Client: The target is the thiosulfate sulfurtransferase GlpE from Clostridia: MFQIETISAKMLDYYVERSDAVIIDLRDPAAYRRGHVRNAVNIPYRELEEYLEKKQDQKYHFPKDKLLIFYCDRGGASMQAARSLARQGCRTRSVIGGFAAYRGRNLVRG

The starting design is a 79-residue minibinder: GVKLYEGSGLSLFLSPDEPVLVVVDKELRMAFIVRHEVVDEEDREAFLENLPQILSFVLGQVAEERRAYRRRKRRGELQ

Here is the predicted structure of the unmutated complex.
Amino acid sequence: MFQIETISAKMLDYYVERSDAVIIDLRDPAAYRRGHVRNAVNIPYRELEEYLEKKQDQKYHFPKDKLLIFYCDRGGASMQAARSLARQGCRTRSVIGGFAAYRGRNLVRG
Amino acid sequence: GVKLYEGSGLSLFLSPDEPVLVVVDKELRMAFIVRHEVVDEEDREAFLENLPQILSFVLGQVAEERRAYRRRKRRGELQ
């Protein structure tokens, strides 16, 4: 069975406030610096792919007791990322429509 | 749910109220499921508005699984 769970971009404002969720921005660093959801961790998708492939990399730690929420620019890569981490036992969500659909109150720069 | 399509060994179901998209592949004997978290009507609408992208992703996953399955079958690694 193949299963992915999604959320709308507006739900990012809800999850920003939660200590049991981690928001992960899969866009390149320049896009992240131009604007991202407050507290989102930038893990460019290409780097995530490399981490998953190597298996012994300690570069990233993905907690299994927190909800991992992935967003990219328009929603494609985040569905793949959410699937990949779910296969490793993580609880995951993908943001449909990506950052392009985000109109919330937690937009920050830097 | 509502059956939207059937052909080429695939059945496509949409349950707009949950909401959920289900694609069933008869060759693979697999279901491919995208479930959307809904807090209010706006969330449901977002899922439906993005359904073409979601379906495109799912069909790509079906194609990848079919390729892997057919490789195993050619090698005699099934049953």

How does it sit?

Consultant: All structures and binding outcomes here are computed predictions, not measurements. The binder's fourth strand pairs, backbone to backbone, with target Phe2, Ile4 and Thr6. Binder Phe32, Phe57 and Gln61 gather around target Phe2, while binder Asp40, Glu42 and Asp43 form salt bridges with target Lys10.

Client: With A31S+F57I+Q61V, would the binder hold the target more firmly?

Consultant: No, far less firmly, by prediction. Binder Phe57 reaches from the helix to target Phe2, Ile4, Met79 and Gln80, whereas isoleucine meets only target Gly76 and Met79. Binder Val61 also loses glutamine's hydrogen bond to target Gln80. New salt bridges to target Arg83 apparently cannot compensate, though no single substitution can be blamed.

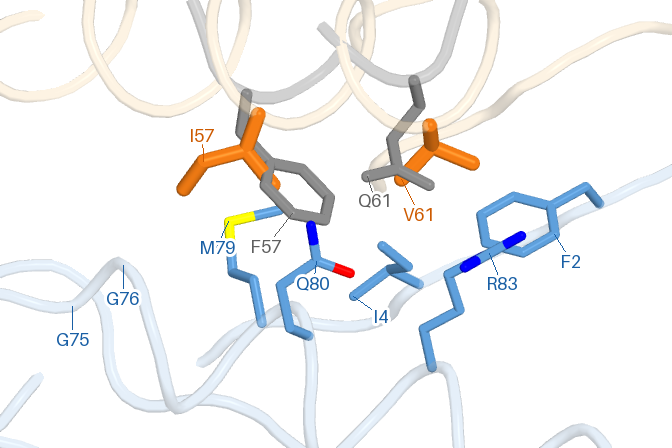
F57I and Q61V near target Phe2, Met79 and Gln80, with old side chains gray, new ones orange and target residues blue. Each close-up shows one of several predicted models, with close polar atoms joined by dashes; the text counts only contacts that most of the models share.

Client: Assuming G1M+A31P+E65Y were built, would it beat the running best?

Consultant: Most likely, yes, the predictions say, so it becomes the running best. Binder Glu65 has no steady contact, but tyrosine there rests against target Phe2 and hydrogen-bonds to target Arg83. Binder Pro31, lacking an amide hydrogen, gives up a backbone bond to target Phe2, and position 1 stays off the interface. The tyrosine plausibly explains the gain, but it is not tested alone.

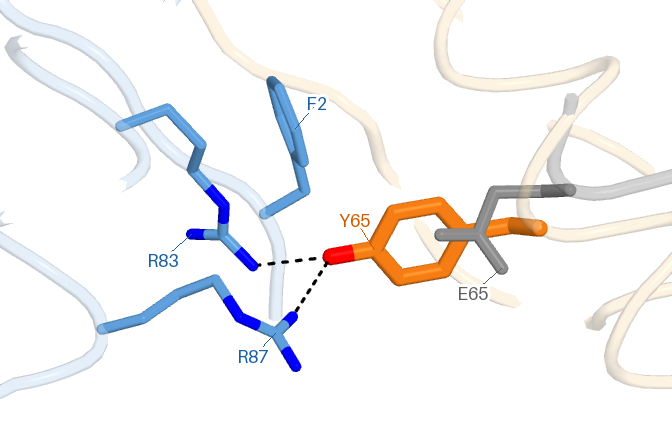
E65Y beside target Phe2, Arg83 and Arg87.

Client: Say what P31M+H36L+E37M does to the interaction.

Consultant: Nothing notable; the modelled interaction holds, and the running best stays. Binder Met31 restores the backbone bond to target Phe2. Binder Leu36 loses histidine's hydrogen bonds to target Thr6, and binder Met37 trades polar links to target Tyr15 and Arg93 for packing against target Glu5 and Arg93. Gains and losses may cancel.

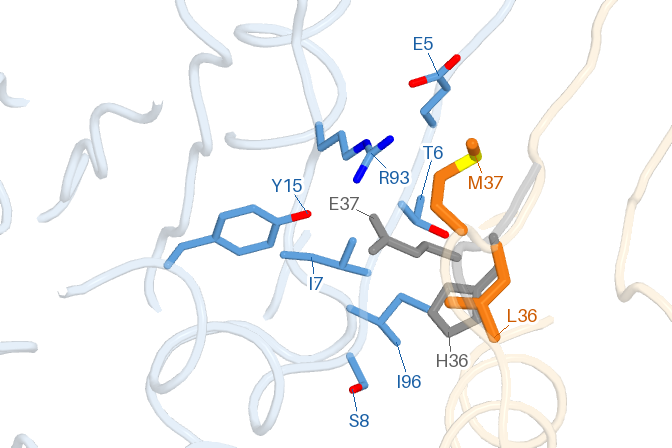
E37M and H36L with target Thr6, Ile7, Tyr15 and Arg93.

Client: Does L12I make the binder less effective?

Consultant: No, it is predicted to be equally effective, and is not kept. Neither side chain, on the binder's second strand, steadily touches the target.

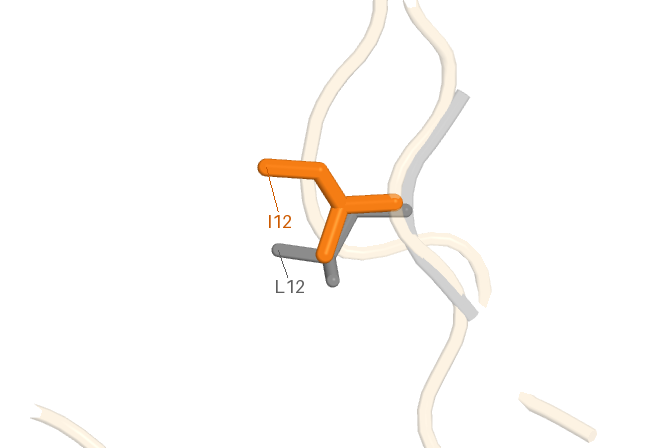
L12I, with no target residue close enough to draw.

Client: Would P31Q+D43Q+F57V give a firmer hold?

Consultant: No, the computed hold is far weaker. Binder Gln31 regains the backbone bond to target Phe2, and binder Gln43 keeps aspartate's hydrogen bond to target Ser8. Binder Val57, however, loses target Phe2 and Ile4, as isoleucine does. I suspect these small, branched side chains lack the ring's reach.

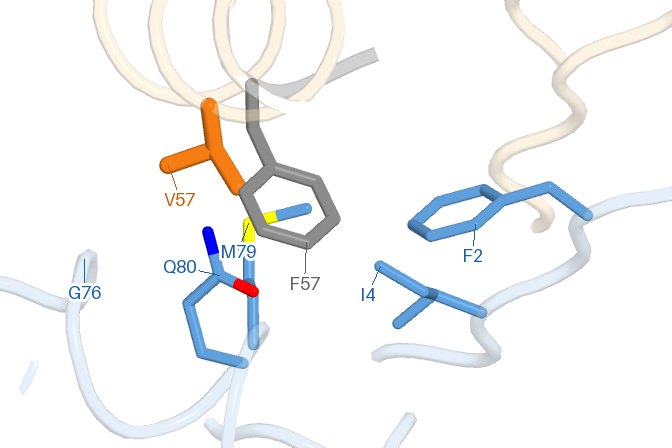
F57V among target Phe2, Ile4, Met79 and Gln80.

Client: If Y5F were built, would it beat the running best?

Consultant: Probably not; they are predicted to be even, so binder Tyr5 stays. This first-strand position makes no lasting target contact, with or without its hydroxyl.

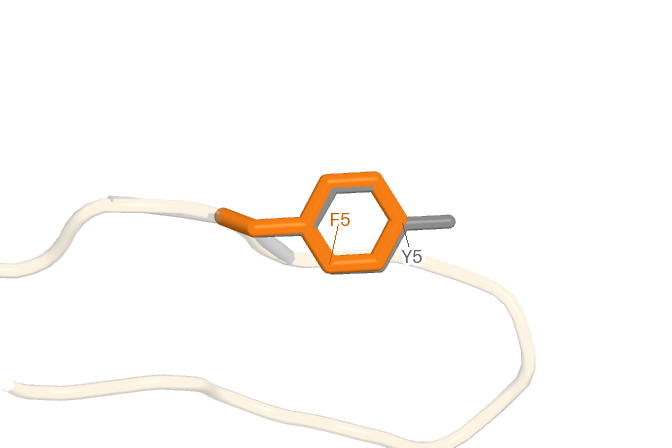
Y5F, with no target residue within drawing range.

Client: What does F32P+E42N+F57W do to the interaction?

Consultant: It greatly loosens the predicted interaction. Binder Pro32 only grazes target Phe2, and its neighbour Ile33 loses a backbone bond to that residue, suggesting that proline disturbs the strand pairing. Binder Asn42 forfeits the salt bridge to target Lys10. Binder Trp57 gains a hydrogen bond to target Gln80 but loses target Phe2. Any of these could contribute.

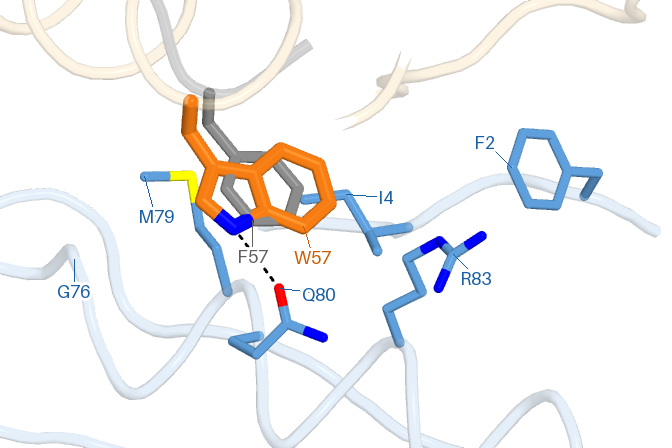
F57W with target Phe2, Ile4, Gln80 and Arg83.

Client: Does F32Q render the binder less effective?

Consultant: Yes, far less effective in the prediction, and here the substitution stands alone. Binder Gln32 still lies against target Phe2, while binder Gln61 shifts from that ring to target Arg83. A polar amide is probably a poor replacement for phenylalanine in this aromatic cluster.

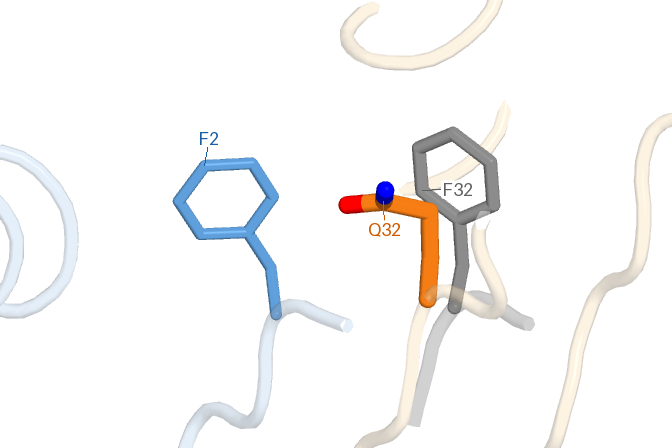
F32Q beside target Phe2.

Client: With S11T+Q61N+L78V, would the binder hold on more firmly?

Consultant: No, it is expected to hold about as before, and nothing carries forward. Binder positions 11 and 78 make no steady target contact. The shorter Asn61 still touches target Phe2 but drops the hydrogen bond to target Gln80, so that bond looks dispensable.

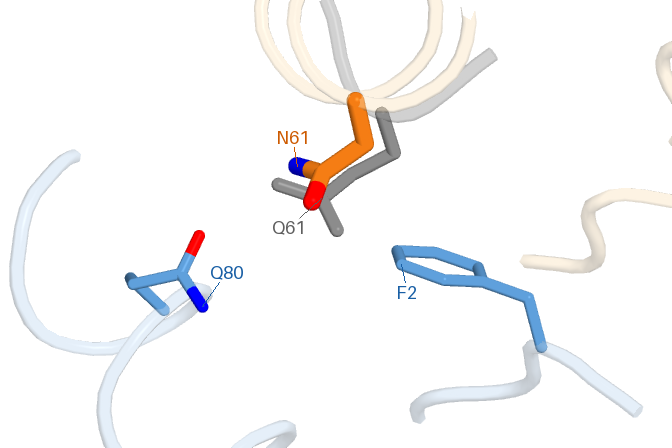
Q61N near target Phe2 and Gln80.

Client: Assuming E37N+D43N+Q53D were built, would it outdo the running best?

Consultant: Probably not; it is predicted to fall far short. Binder Asn37 keeps its backbone bond but loses target Ile7, Tyr15 and Arg93. Binder Asp53 loses glutamine's hydrogen bond to the backbone of target Arg74. Binder Asn43 still bonds to target Ser8, although the salt bridge from binder Asp40 to target Lys10 disappears. Shorter side chains and altered charges may both matter.

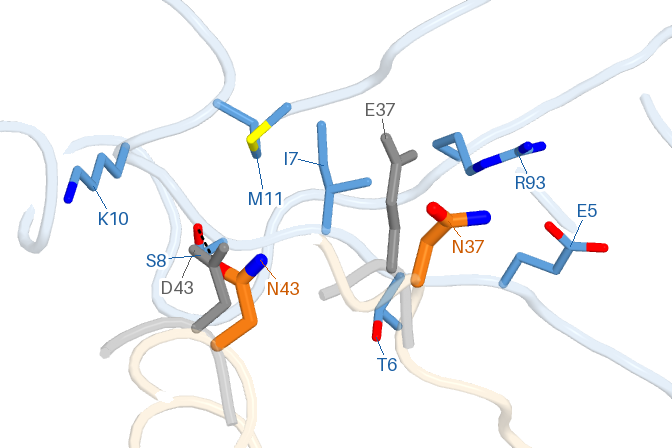
E37N and D43N with target Ile7, Ser8, Lys10 and Arg93.

Client: Say what E42D does to the interaction.

Consultant: Nothing notable; predicted binding holds, and binder Glu42 stays. The shorter aspartate loses the salt bridge to target Lys10, perhaps cheaply because binder Asp40 also pairs with that lysine.

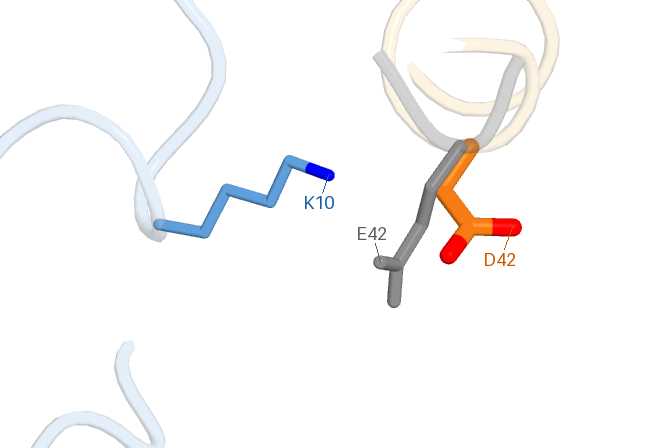
E42D beside target Lys10.

Client: Is the binder less effective with F32L?

Consultant: Yes, modelled binding is far weaker. Binder Leu32 still touches target Phe2, so the contacts alone do not explain it. My inference is that being hydrophobic is not enough here, and phenylalanine's flat ring fits better.

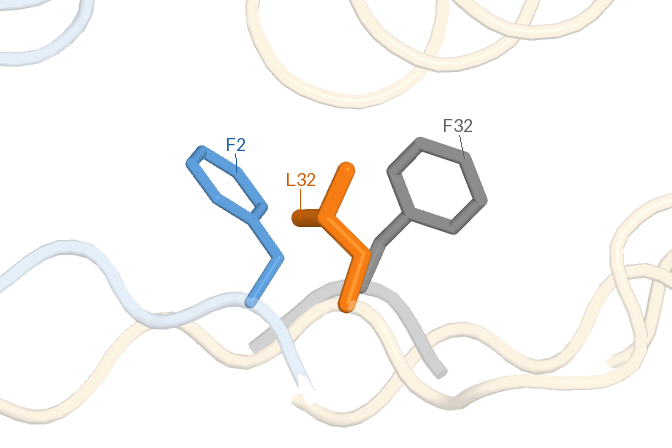
F32L next to target Phe2.

Client: Would F57Q make the binder hold more firmly?

Consultant: No, much less firmly, according to the prediction. Binder Gln57 hydrogen-bonds to the backbone of target Arg74 and touches target Gly75 and Met79, but leaves target Phe2, Ile4 and Gln80. This mutant isolates position 57, and suggests that a new polar bond cannot replace the ring's packing.

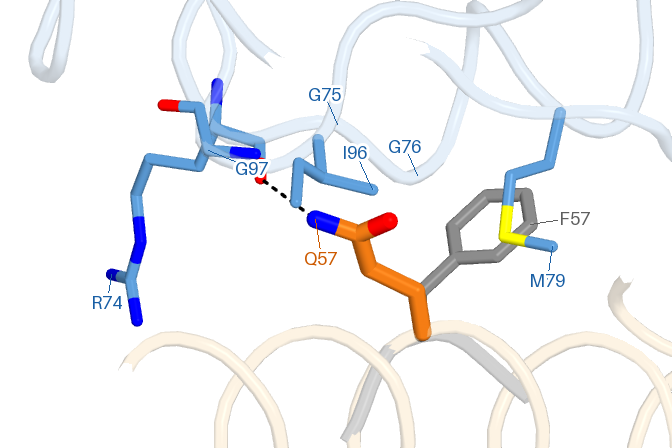
F57Q, with the old binder laid onto the new pose, near target Arg74, Gly75 and Met79.

Client: Would a mutant carrying F32W+I33P+Q53P beat the running best?

Consultant: Probably not; its computed binding is far poorer. Binder Trp32 lies against target Arg83 instead of Phe2. Binder Pro33 loses the backbone bonds to target Phe2 and Ile4, and binder Pro53 loses the bond to target Arg74. Proline generally suits neither strands nor helices, so the larger ring cannot be singled out.

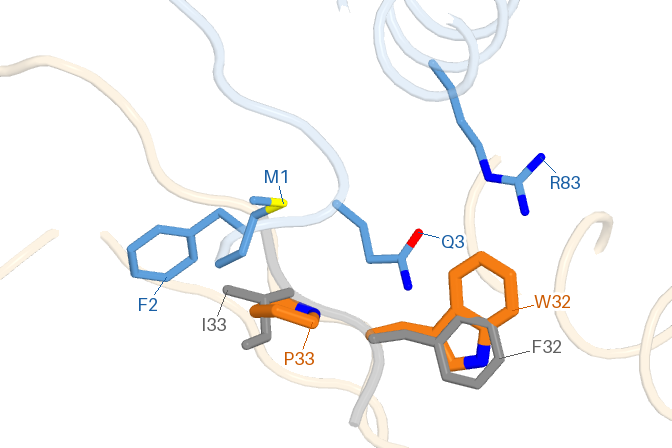
I33P and F32W with target Met1, Phe2, Gln3 and Arg83.

Client: What does P16E+H36F+Y65E do to the interaction?

Consultant: It loosens the modelled interaction sharply. Binder Phe36 loses histidine's hydrogen bonds to target Thr6 and touches only target Ile96. Binder Glu65 forms a salt bridge with target Arg83 but lacks tyrosine's contact with target Phe2. Binder position 16 has no steady contact, so the other two are likelier causes.

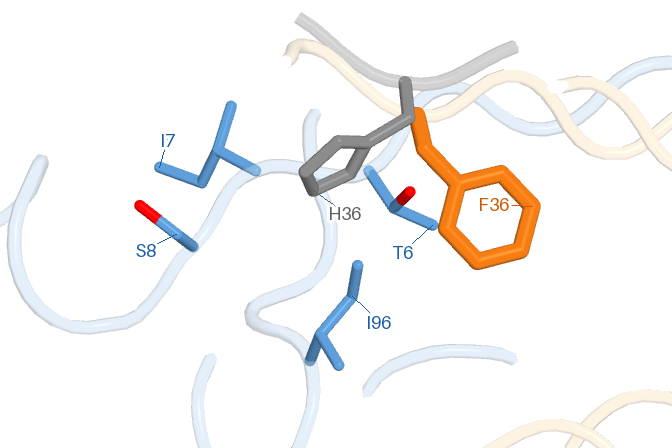
H36F among target Thr6, Ile7, Ser8 and Ile96.

Client: Does P19G render the binder less effective?

Consultant: No, it is predicted to be more effective, and becomes the running best. Neither residue, on the binder's third strand, steadily touches the target. Elsewhere, binder Arg35 gains a hydrogen bond to target Gln3 and binder Gln53 meets target Gly75, while binder Glu37 loses its salt bridge to target Arg93. Glycine may let the sheet settle differently, but the contacts give no clear explanation.

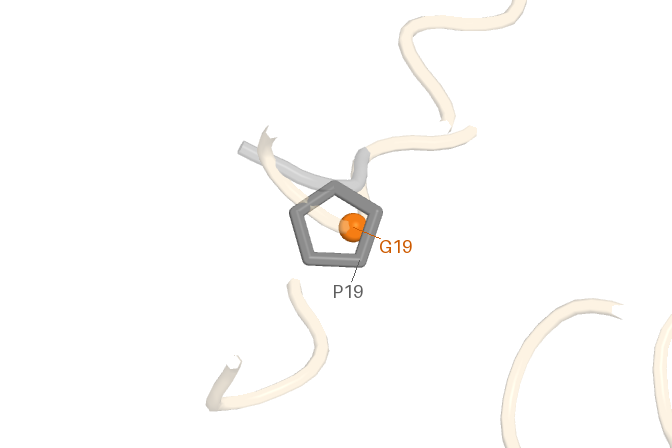
P19G, with no target residue near enough to show.

Client: With H36F alone, would the binder hold more firmly?

Consultant: No, the predicted hold is weaker, so binder His36 stays. Phenylalanine keeps the packing against target Thr6, Ile7, Ser8 and Ile96 but cannot make histidine's hydrogen bonds to that threonine. Binder Glu37 also loses its bond to target Tyr15. Histidine's polar bonds probably help, although the level result for the mutant containing H36L suggests their loss can be offset.

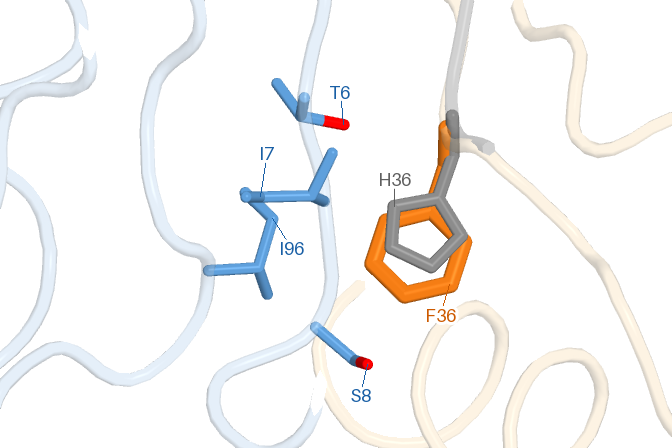
H36F beside target Thr6, Ile7, Ser8 and Ile96.

Client: Which design comes out best overall?

Consultant: The one carrying G1M+P19G+A31P+E65Y, which has a confidently modelled interface and is predicted to bind better than the start: MVKLYEGSGLSLFLSPDEGVLVVVDKELRMPFIVRHEVVDEEDREAFLENLPQILSFVLGQVAEYRRAYRRRKRRGELQ

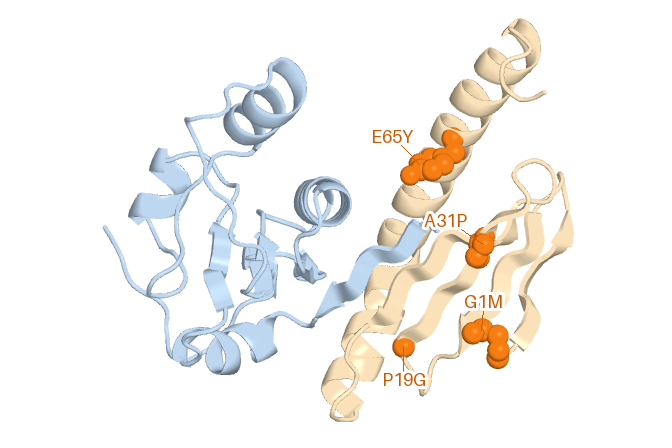
The final complex, with the target pale blue, the binder pale orange and side chains that differ from the start as orange spheres.

Client: So what does this target want from a binder?

Consultant: The predictions favor a strand, running through binder Ile33 and Arg35, that pairs with the backbone of target Phe2, Ile4 and Thr6, plus aromatic packing around target Phe2. Phenylalanine at binder positions 32 and 57 has the strongest support: every mutant replacing either fares far worse. Tyrosine at binder position 65 probably adds to that cluster, though it is never isolated.

They also favor binder His36, which both packs and hydrogen-bonds at target Thr6, and binder Gly19, away from the interface. Binder Glu37 and Gln53 seem worth keeping, on less direct evidence, while binder positions 42 and 61 tolerate the shorter aspartate and asparagine, respectively. They argue against proline at binder positions 32 and 33, although it is accommodated at 31, and above all against trading either central phenylalanine for an aliphatic or polar side chain.